# Reshaping a minibinder against a Chloroflexota thioesterase superfamily protein

The surface this binder covered has two neighbouring parts: an exposed beta strand, whose backbone offers hydrogen bonds to a partner strand, and a patch of helix and loop that mixes polar and hydrophobic side chains. It belongs to a thioesterase superfamily protein from Chloroflexota.

Target sequence: MTTTTYPYETTLEVAFRDIDAMGHVNNAVFFAYFETVRIKYLGEIMEKSGSLGNELLDLPLILVEASCTYKSPALLTEILHVGTGISRFGTKSFDMLYRIQGQDGRLIAYGRTVQVMYDYITRQAFPIPEDVRQYVETYQRGWAPAAYP

Starting binder, 65 residues: SVTVRAFMEDGRPVFVITPDDGSEEERLPIVLEDPRGPLRAYPPASPETERRANEIVNRLLAKHG

Backbone model:
């Protein structure tokens, strides 16, 4: 496991309702943790770049692929460190990577999602705005997520 | 460890759940709950599909680490 800092990180506490009958965090909950940090990071990007507005609930994108690799269980009430960054830009799509660590630095899970810019009114994909791309490339300068985690 | 992937396969959404060593992967068709709206967790599988995916992951983690 690397100790590389992700461009955006937040903390989340494992709640009782996140735990399945076997005492482990429900695996679907890890995708929700990814979504939480994704929304926070993309919201900051939209605000700072001045493009796409600043509406957290109206992100013009659709998720087309997701993966999560589970390494070790998260514990009830554990404070998790969830990091993310945009690892690749295409013309209309972008990949994000995620890392979830426990308080003790233990790697709990990592993952990847692919998003496509999408206009829900016209129902068409569109290119990533150049000011968004340039903001992210500057903000993440020097972060090379070589393959996670 | 175990990897869960969600994607479209032959026009149908599916979970593919794979132990690290590449041994027996398991496939679980996704029954979508509601594919609408930003902020929904991905994949937007029904609660029963999510429960079954969780059972597979936990079983494979116990078997393969």
């Amino acid at each position: 496991m690397t100790t590389t800092t992700y461009p955006y990180e937040t903390t989340l506490e494992v709640a009782f309702r996140d735990i399945d009958a076997m005492g482990h965090v429900n695996n679907a909950v890890f995708f929700a943790y990814f979504e939480t940090v994704r929304i926070k990071y993309l919201g900051e990007i939209m605000e700072k770049s001045g493009s796409l507005g600043n509406e957290l609930l109206d992100l013009p994108l659709i998720l087309v692929e997701a993966s999560c690799t589970y390494k070790s269980p998260a514990l009830l009430t554990e404070i998790l460190h969830v990091g993310t960054g945009i690892s690749r830009f295409g013309t209309k799509s972008f990949d994000m990577l995620y890392r979830i660590q426990g308080q003790d630095g233990r790697l709990i899970a990592y993952g990847r999602t692919v998003q496509v810019m999408y206009d829900y009114i016209t129902r068409q994909a569109f290119p990533i705005p150049e000011d968004v791309r340039q903001y992210v490339e500057t903000y993440q300068r020097g972060w090379a997520p070589a393959a996670y985690p | 460890s175990v990897t869960v992937r969600a994607f479209m396969e032959d026009g149908r959404p599916v979970f593919v759940i794979t132990p690290d060593d590449g041994s027996e992967e398991e496939r679980l068709p996704i029954v979508l709950e509601d594919p609408r709206g930003p902020l929904r967790a991905y994949p937007p599988a029904s609660p029963e599909t999510e429960r079954r995916a969780n059972e597979i992951v936990n079983r494979l983690l116990a078997k393969h680490g």

The binder's first strand paired with target residues Ala66 to Tyr70. Its helix lay against target Asp20, Asn26, Asn27 and Ala28, while a loop reached target Glu35 and Leu63.

In each round, a script made replacements in the best design so far, the incumbent. Structures and outcomes alike were computed, so prediction rather than experiment settled every comparison.

1. The first round combined Val2Thr, Pro38Tyr and Arg40Phe. Through their backbones, Val2 had hydrogen-bonded to target Tyr70 and Arg40 to target Glu35, while Pro38 had no regular partner. The combination was predicted to weaken binding. The variant could not be placed reliably on the target, so no contacts were available to explain the loss.

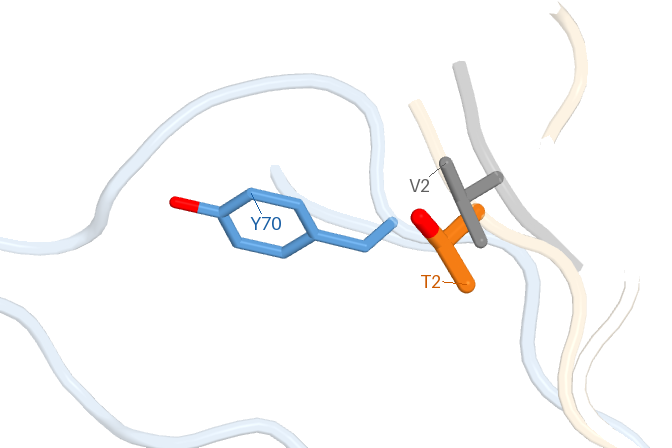
Val2Thr beside target Tyr70, with the old side chain in gray, the new one in orange and target residues in blue. Dashes in these pictures mark polar contacts in a single prediction; some don't hold up in repeat predictions, and the text doesn't count them.

2. Val2Arg, Val4Ala and Ala6Leu changed residues that paired with the backbone of target Tyr70, Cys68 and Ala66, respectively. Val4 also rested against target Phe31 and Tyr70. This variant underperformed in silico, with no dependable binding arrangement. Alternate side chains on a strand point the same way, so resizing all three may have spoiled the fit of one face.

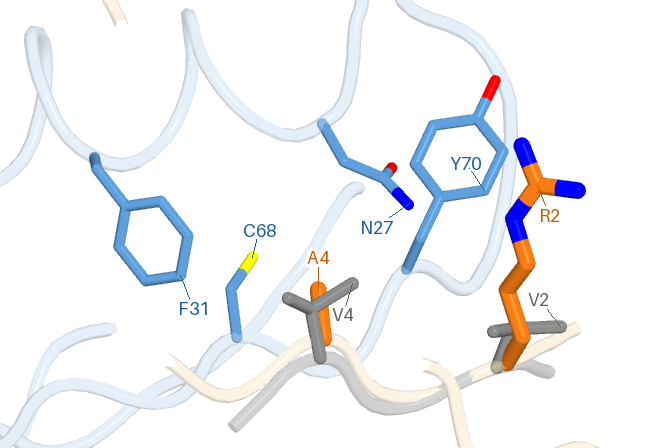
Val4Ala and Val2Arg with target Asn27, Phe31, Cys68 and Tyr70.

3. Val4Thr, on its own, swapped a methyl for a hydroxyl in the side chain touching target Phe31 and Tyr70. Predicted binding stayed about the same. Threonine kept the backbone pairing and added a hydrogen bond to target Tyr70 but lost contact with target Phe31, perhaps an even trade.

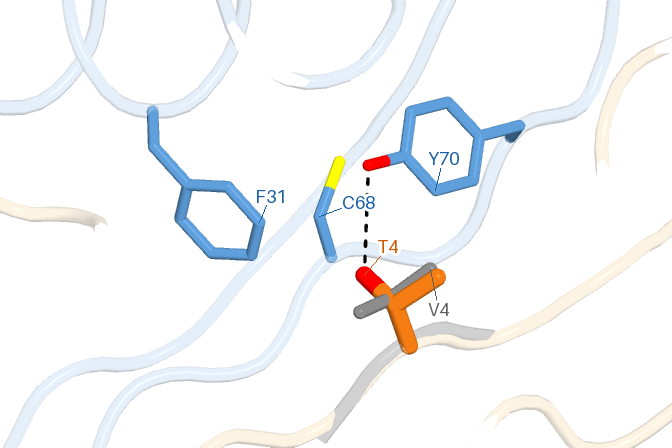
Val4Thr with target Phe31, Cys68 and Tyr70.

4. Next came Val2Ile, Tyr42Phe and Asn58Glu. Val2 had paired with target Tyr70, Tyr42 had covered target Leu63, Glu65 and Ala66, and Asn58 had hydrogen-bonded to target Asp20. The modelled interaction was essentially unchanged. Ile2 preserved the pairing, while Phe42 retained only target Leu63. Glu58 brought a negative charge close to target Asp20, a cost that its new hydrogen bond to target His24 may have offset.

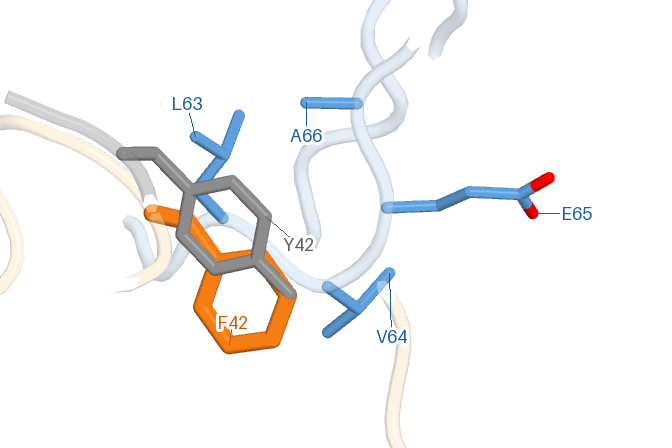
Tyr42Phe alongside target Leu63, Val64, Glu65 and Ala66.

5. Ala41Tyr enlarged a loop residue whose backbone had hydrogen-bonded to target Glu35. It was predicted to bind about as well as the starting design, which remained the incumbent. The tyrosine lost that bond and only grazed target Leu63, suggesting that its ring found little surface to settle against.

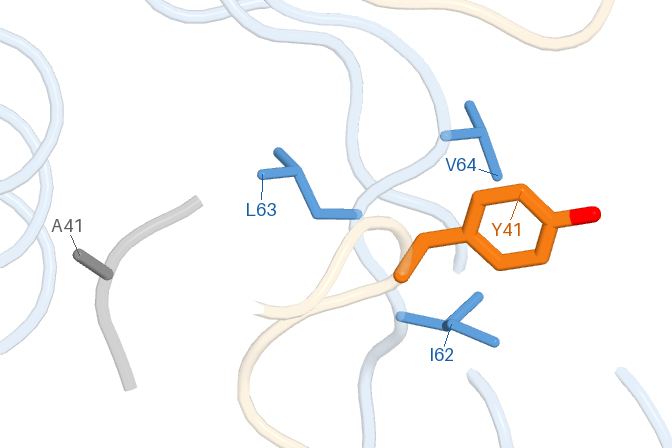
Ala41Tyr near target Ile62, Leu63 and Val64, with the old binder laid onto the new pose.

6. Val4Thr and Ala41Tyr returned together with Glu50Leu, which replaced a helix glutamate lying against target Ala28. The modelled interaction got much stronger, and all three replacements entered the new incumbent. Leu50 still met target Ala28, Thr4 both touched target Phe31 and hydrogen-bonded to target Tyr70, and Tyr41 made only glancing contacts. Since the first two replacements had been neutral separately, leucine was the likeliest contributor, though they may have cooperated. Covering an alanine's methyl group with leucine avoids the cost of stripping water from a charge.

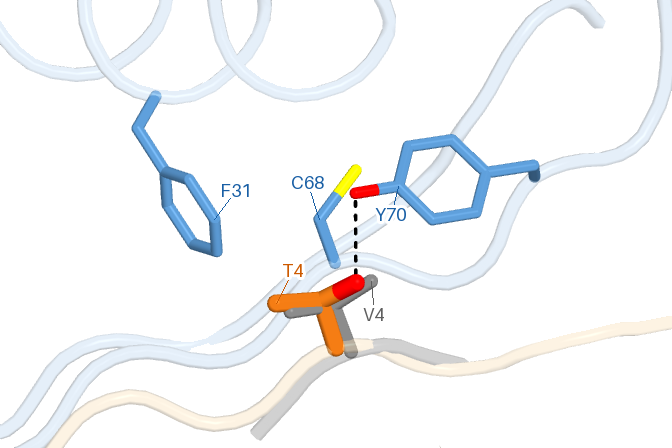
Val4Thr amid target Phe31, Cys68 and Tyr70.

7. Leu50Gln changed only the leucine resting on target Ala28. It was predicted to impair binding severely. Glutamine still reached the same alanine, although Thr4 lost its contact with target Phe31. Simply occupying this spot was apparently insufficient: even an uncharged polar side chain seemed to suit it much less than a hydrophobic one.

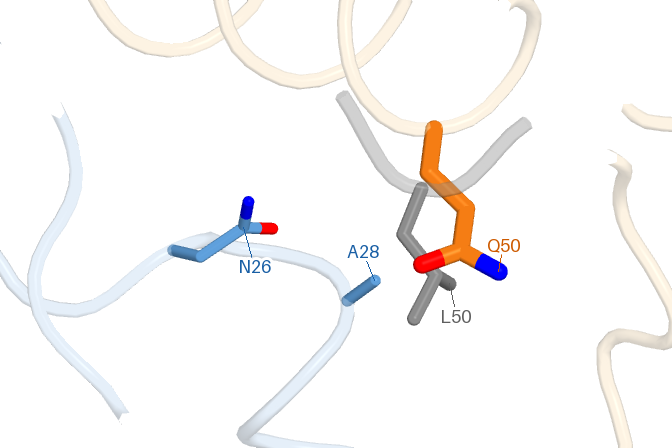
Leu50Gln beside target Asn26 and Ala28.

8. Arg5Leu, Arg40Glu and Val57Leu spanned strand, loop and helix. Arg5 had leaned on target Ser67, Arg40 had brushed target Tyr120, and Val57 had sat against target Asn27 and Tyr70. The variant was predicted to bind far worse. Leu5 added target Glu65, Glu40 met target Ile62 and Leu57 kept its partners, but Ser1 and Thr4 lost their hydrogen bonds to target Tyr70, and Val2 lost its packing there. That disturbance may have outweighed the additions.

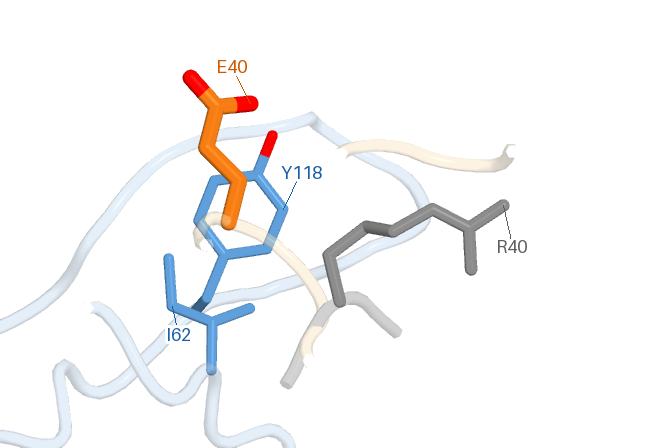
Arg40Glu near target Ile62 and Tyr118, with the old binder superimposed on the new pose.

9. This round brought Tyr42Arg, Asn54Arg and Asn58Gln. Tyr42 had touched target Leu63, and both asparagines had hydrogen-bonded to target Asp20 and Asn27. The design underperformed badly in silico, and its position on the target was uncertain. Longer side chains may have overshot the polar partners that asparagine reached, though the loop replacement could also have mattered.

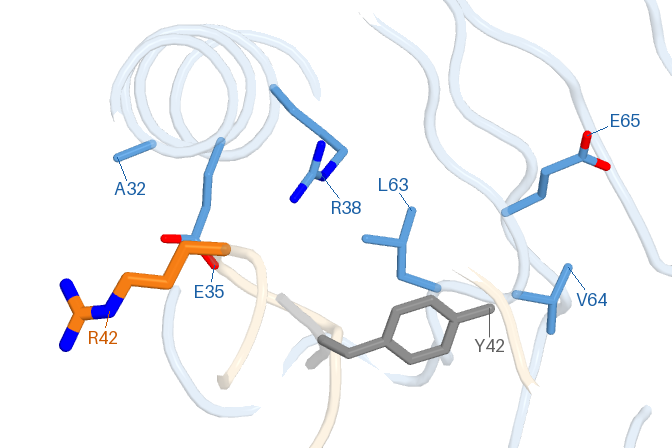
Tyr42Arg near target Glu35, Arg38 and Leu63, with the variant laid onto the earlier design's pose.

10. Thr4Phe arrived with Met8Val and Arg40Leu. Thr4 had nestled against target Phe31 and Tyr70, whereas Met8 and Arg40 had only skimmed target Val64 and Tyr120, respectively. The modelled interaction got much weaker, and no trustworthy complex emerged. A phenyl ring at position 4 may have crowded the target's aromatic rings, but this was not tested alone.

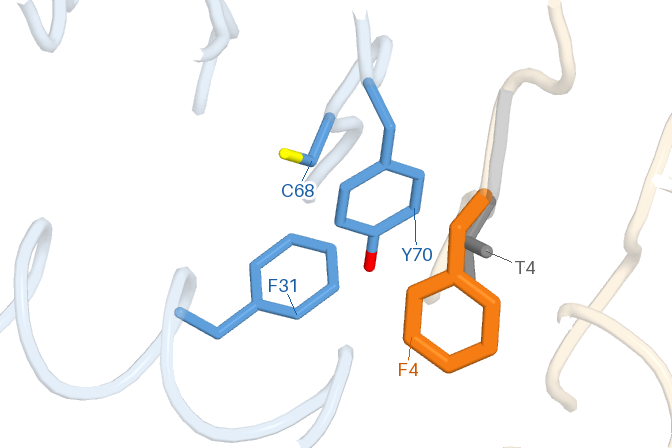
Thr4Phe with target Phe31, Cys68 and Tyr70.

11. Asn54Gly removed a helix side chain that had hydrogen-bonded to target Asp20 and Asn27 and lain against target Asn26. This was predicted to weaken binding. Glycine kept only a faint contact with target Asn26. The missing hydrogen bonds were the likely cause, and glycine's flexibility may also have loosened the helix.

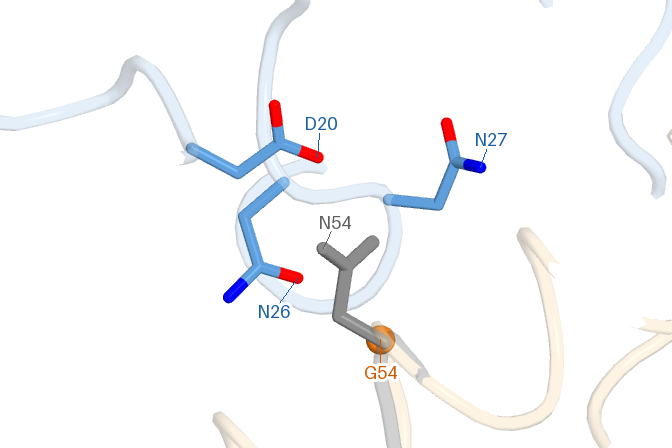
Asn54Gly facing target Asp20, Asn26 and Asn27.

12. Thr4Arg, Pro43Trp and Leu50Met were tried together. Thr4 and Pro43 had both touched target Phe31, Thr4 had also engaged target Tyr70, and Leu50 had covered target Ala28. The result was predicted to bind worse. Arg4 kept the backbone pairing but exchanged target Tyr70 for target Ala28, Trp43 found no lasting partner, and Met50 scarcely reached target Ala28. Any of these losses could have contributed.

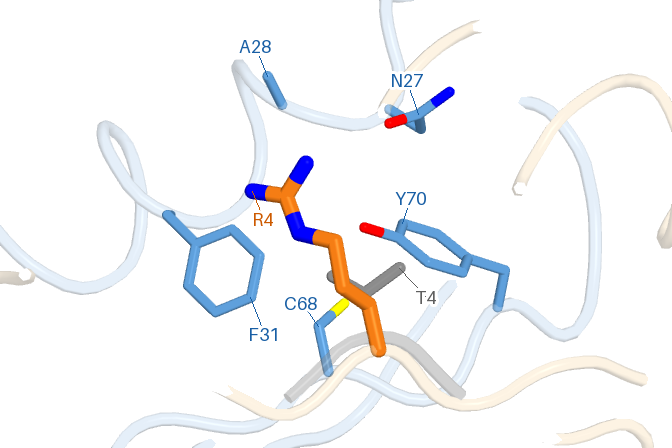
Thr4Arg with target Ala28, Phe31, Cys68 and Tyr70.

13. Ala53Gln lengthened a helix residue that had made no consistent contact with the target. It outperformed the incumbent in silico and took its place. Glutamine lay against target Ala28 and hydrogen-bonded to that residue's backbone and to target Tyr70. It probably helped by spanning a gap that alanine was too short to cross.

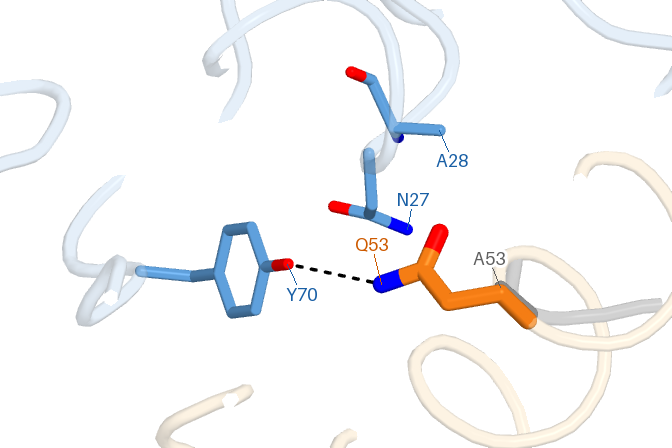
Ala53Gln with target Asn27, Ala28 and Tyr70.

14. Pro38Asn, Arg40Gly and Gln53Met followed. Pro38 had rested on target Tyr120, Arg40 had brushed target Leu57, Leu59, Leu61 and Leu63, and Gln53 had bridged target Ala28 and Tyr70. The trio was predicted to strengthen binding and was carried forward. Asn38 touched target Ile62 and hydrogen-bonded to target Tyr120, while Gly40 grazed target Leu63. Met53 gave up glutamine's hydrogen bonds but packed against target Ala28 and Phe31. The gain may have come from this hydrophobic packing, the altered loop or both.

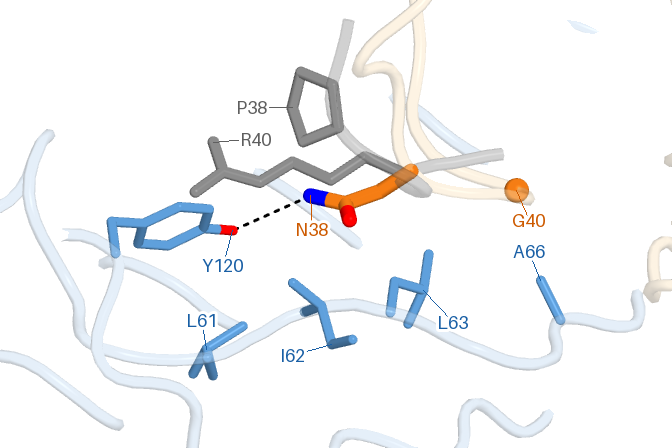
Arg40Gly and Pro38Asn near target Ile62, Leu63 and Tyr120, with the old binder laid onto the new pose.

15. Asn58His replaced an asparagine that hydrogen-bonded to target Asp20 and Asn27 and touched target Met22. Predicted binding hardly moved, so the incumbent stayed. Histidine lost the bond to target Asn27 but kept the other contacts, suggesting that another hydrogen-bond donor could serve here.

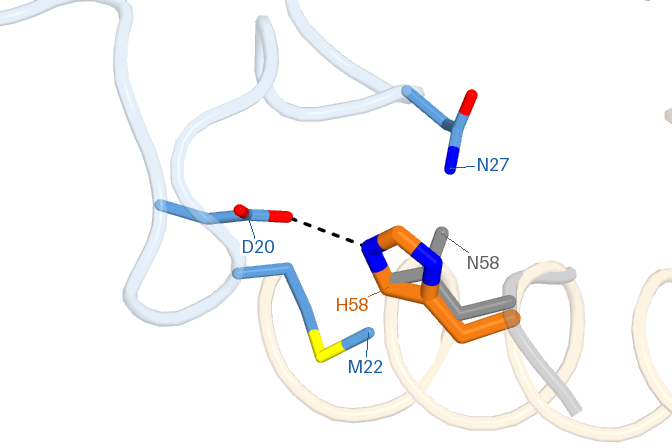
Asn58His beside target Asp20, Met22 and Asn27.

16. Val2Met changed a strand residue that met target Tyr70 through both backbone pairing and packing. This single replacement was predicted to impair binding greatly, and it left the binder without a reliable placement. Valine branches next to the backbone and favors strands, so flexible methionine may have supported the pairing less well. Branching alone was no guarantee, however: isoleucine had appeared here in a neutral combination, but threonine, branched and polar, in a losing one.

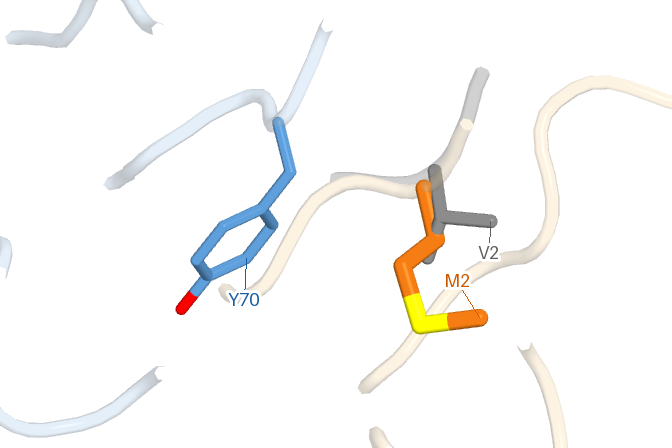
Val2Met next to target Tyr70.

17. Thr4Tyr, Ala6Val and Leu39Phe each added bulk. Thr4 had fitted against target Phe31 and Tyr70, Ala6 had paired with target Ala66, and Leu39 had touched target Val64. The variant was predicted to bind much worse, with no convincing bound structure. Crowding along the paired strands was a plausible cause, though no single replacement could be blamed.

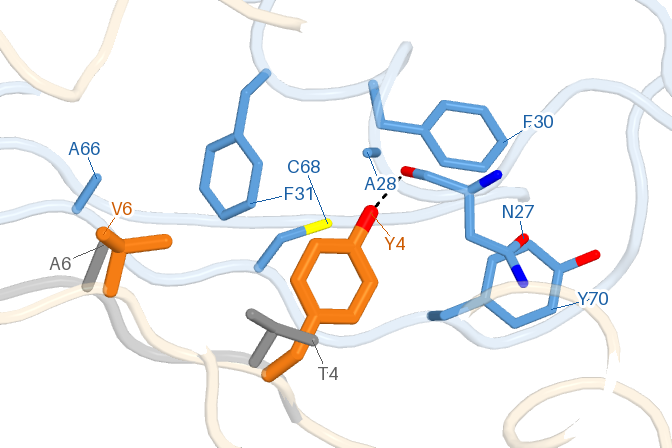
Thr4Tyr and Ala6Val with target Phe31, Ala66, Cys68 and Tyr70.

The best design overall came from round 14 and was predicted to bind far better than the start, with a confidently modelled interface. Relative to the starting sequence, it carried Val4Thr, Pro38Asn, Arg40Gly, Ala41Tyr, Glu50Leu and Ala53Met.

Final binder: SVTTRAFMEDGRPVFVITPDDGSEEERLPIVLEDPRGNLGYYPPASPETLRRMNEIVNRLLAKHG

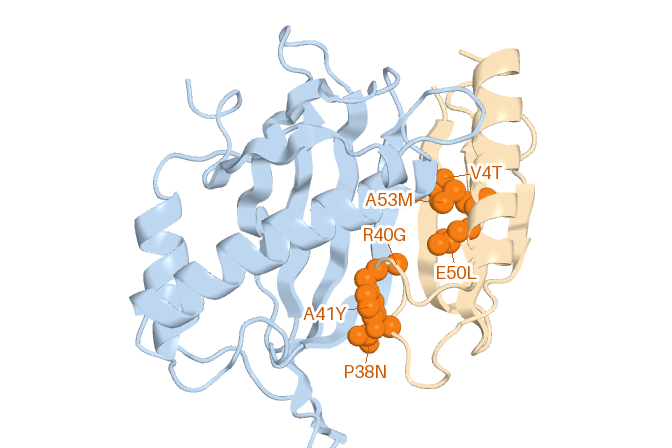
The whole final complex, with the target in pale blue, the binder in pale orange and side chains that differ from the start as orange spheres.

For this target, the predictions favored a binder strand paired through positions 2, 4 and 6 with target Tyr70, Cys68 and Ala66. Compact side chains suited it: valine at 2, threonine or valine at 4, and alanine at 6. On the binder's helix, they favored hydrophobic leucine at 50 over target Ala28, and a side chain at 53 long enough to reach the target, such as glutamine or methionine. Target Asp20 and Asn27 called for polar partners, with asparagine at binder position 54 and asparagine or histidine at 58. Asn38 and Gly40 suited the binder's loop, though neither was tested alone.

The predictions argued most directly against methionine at binder position 2, glutamine at 50 and glycine at 54. Large side chains at 4 and 6 also looked best avoided, with the caution that they were only ever tried alongside other replacements.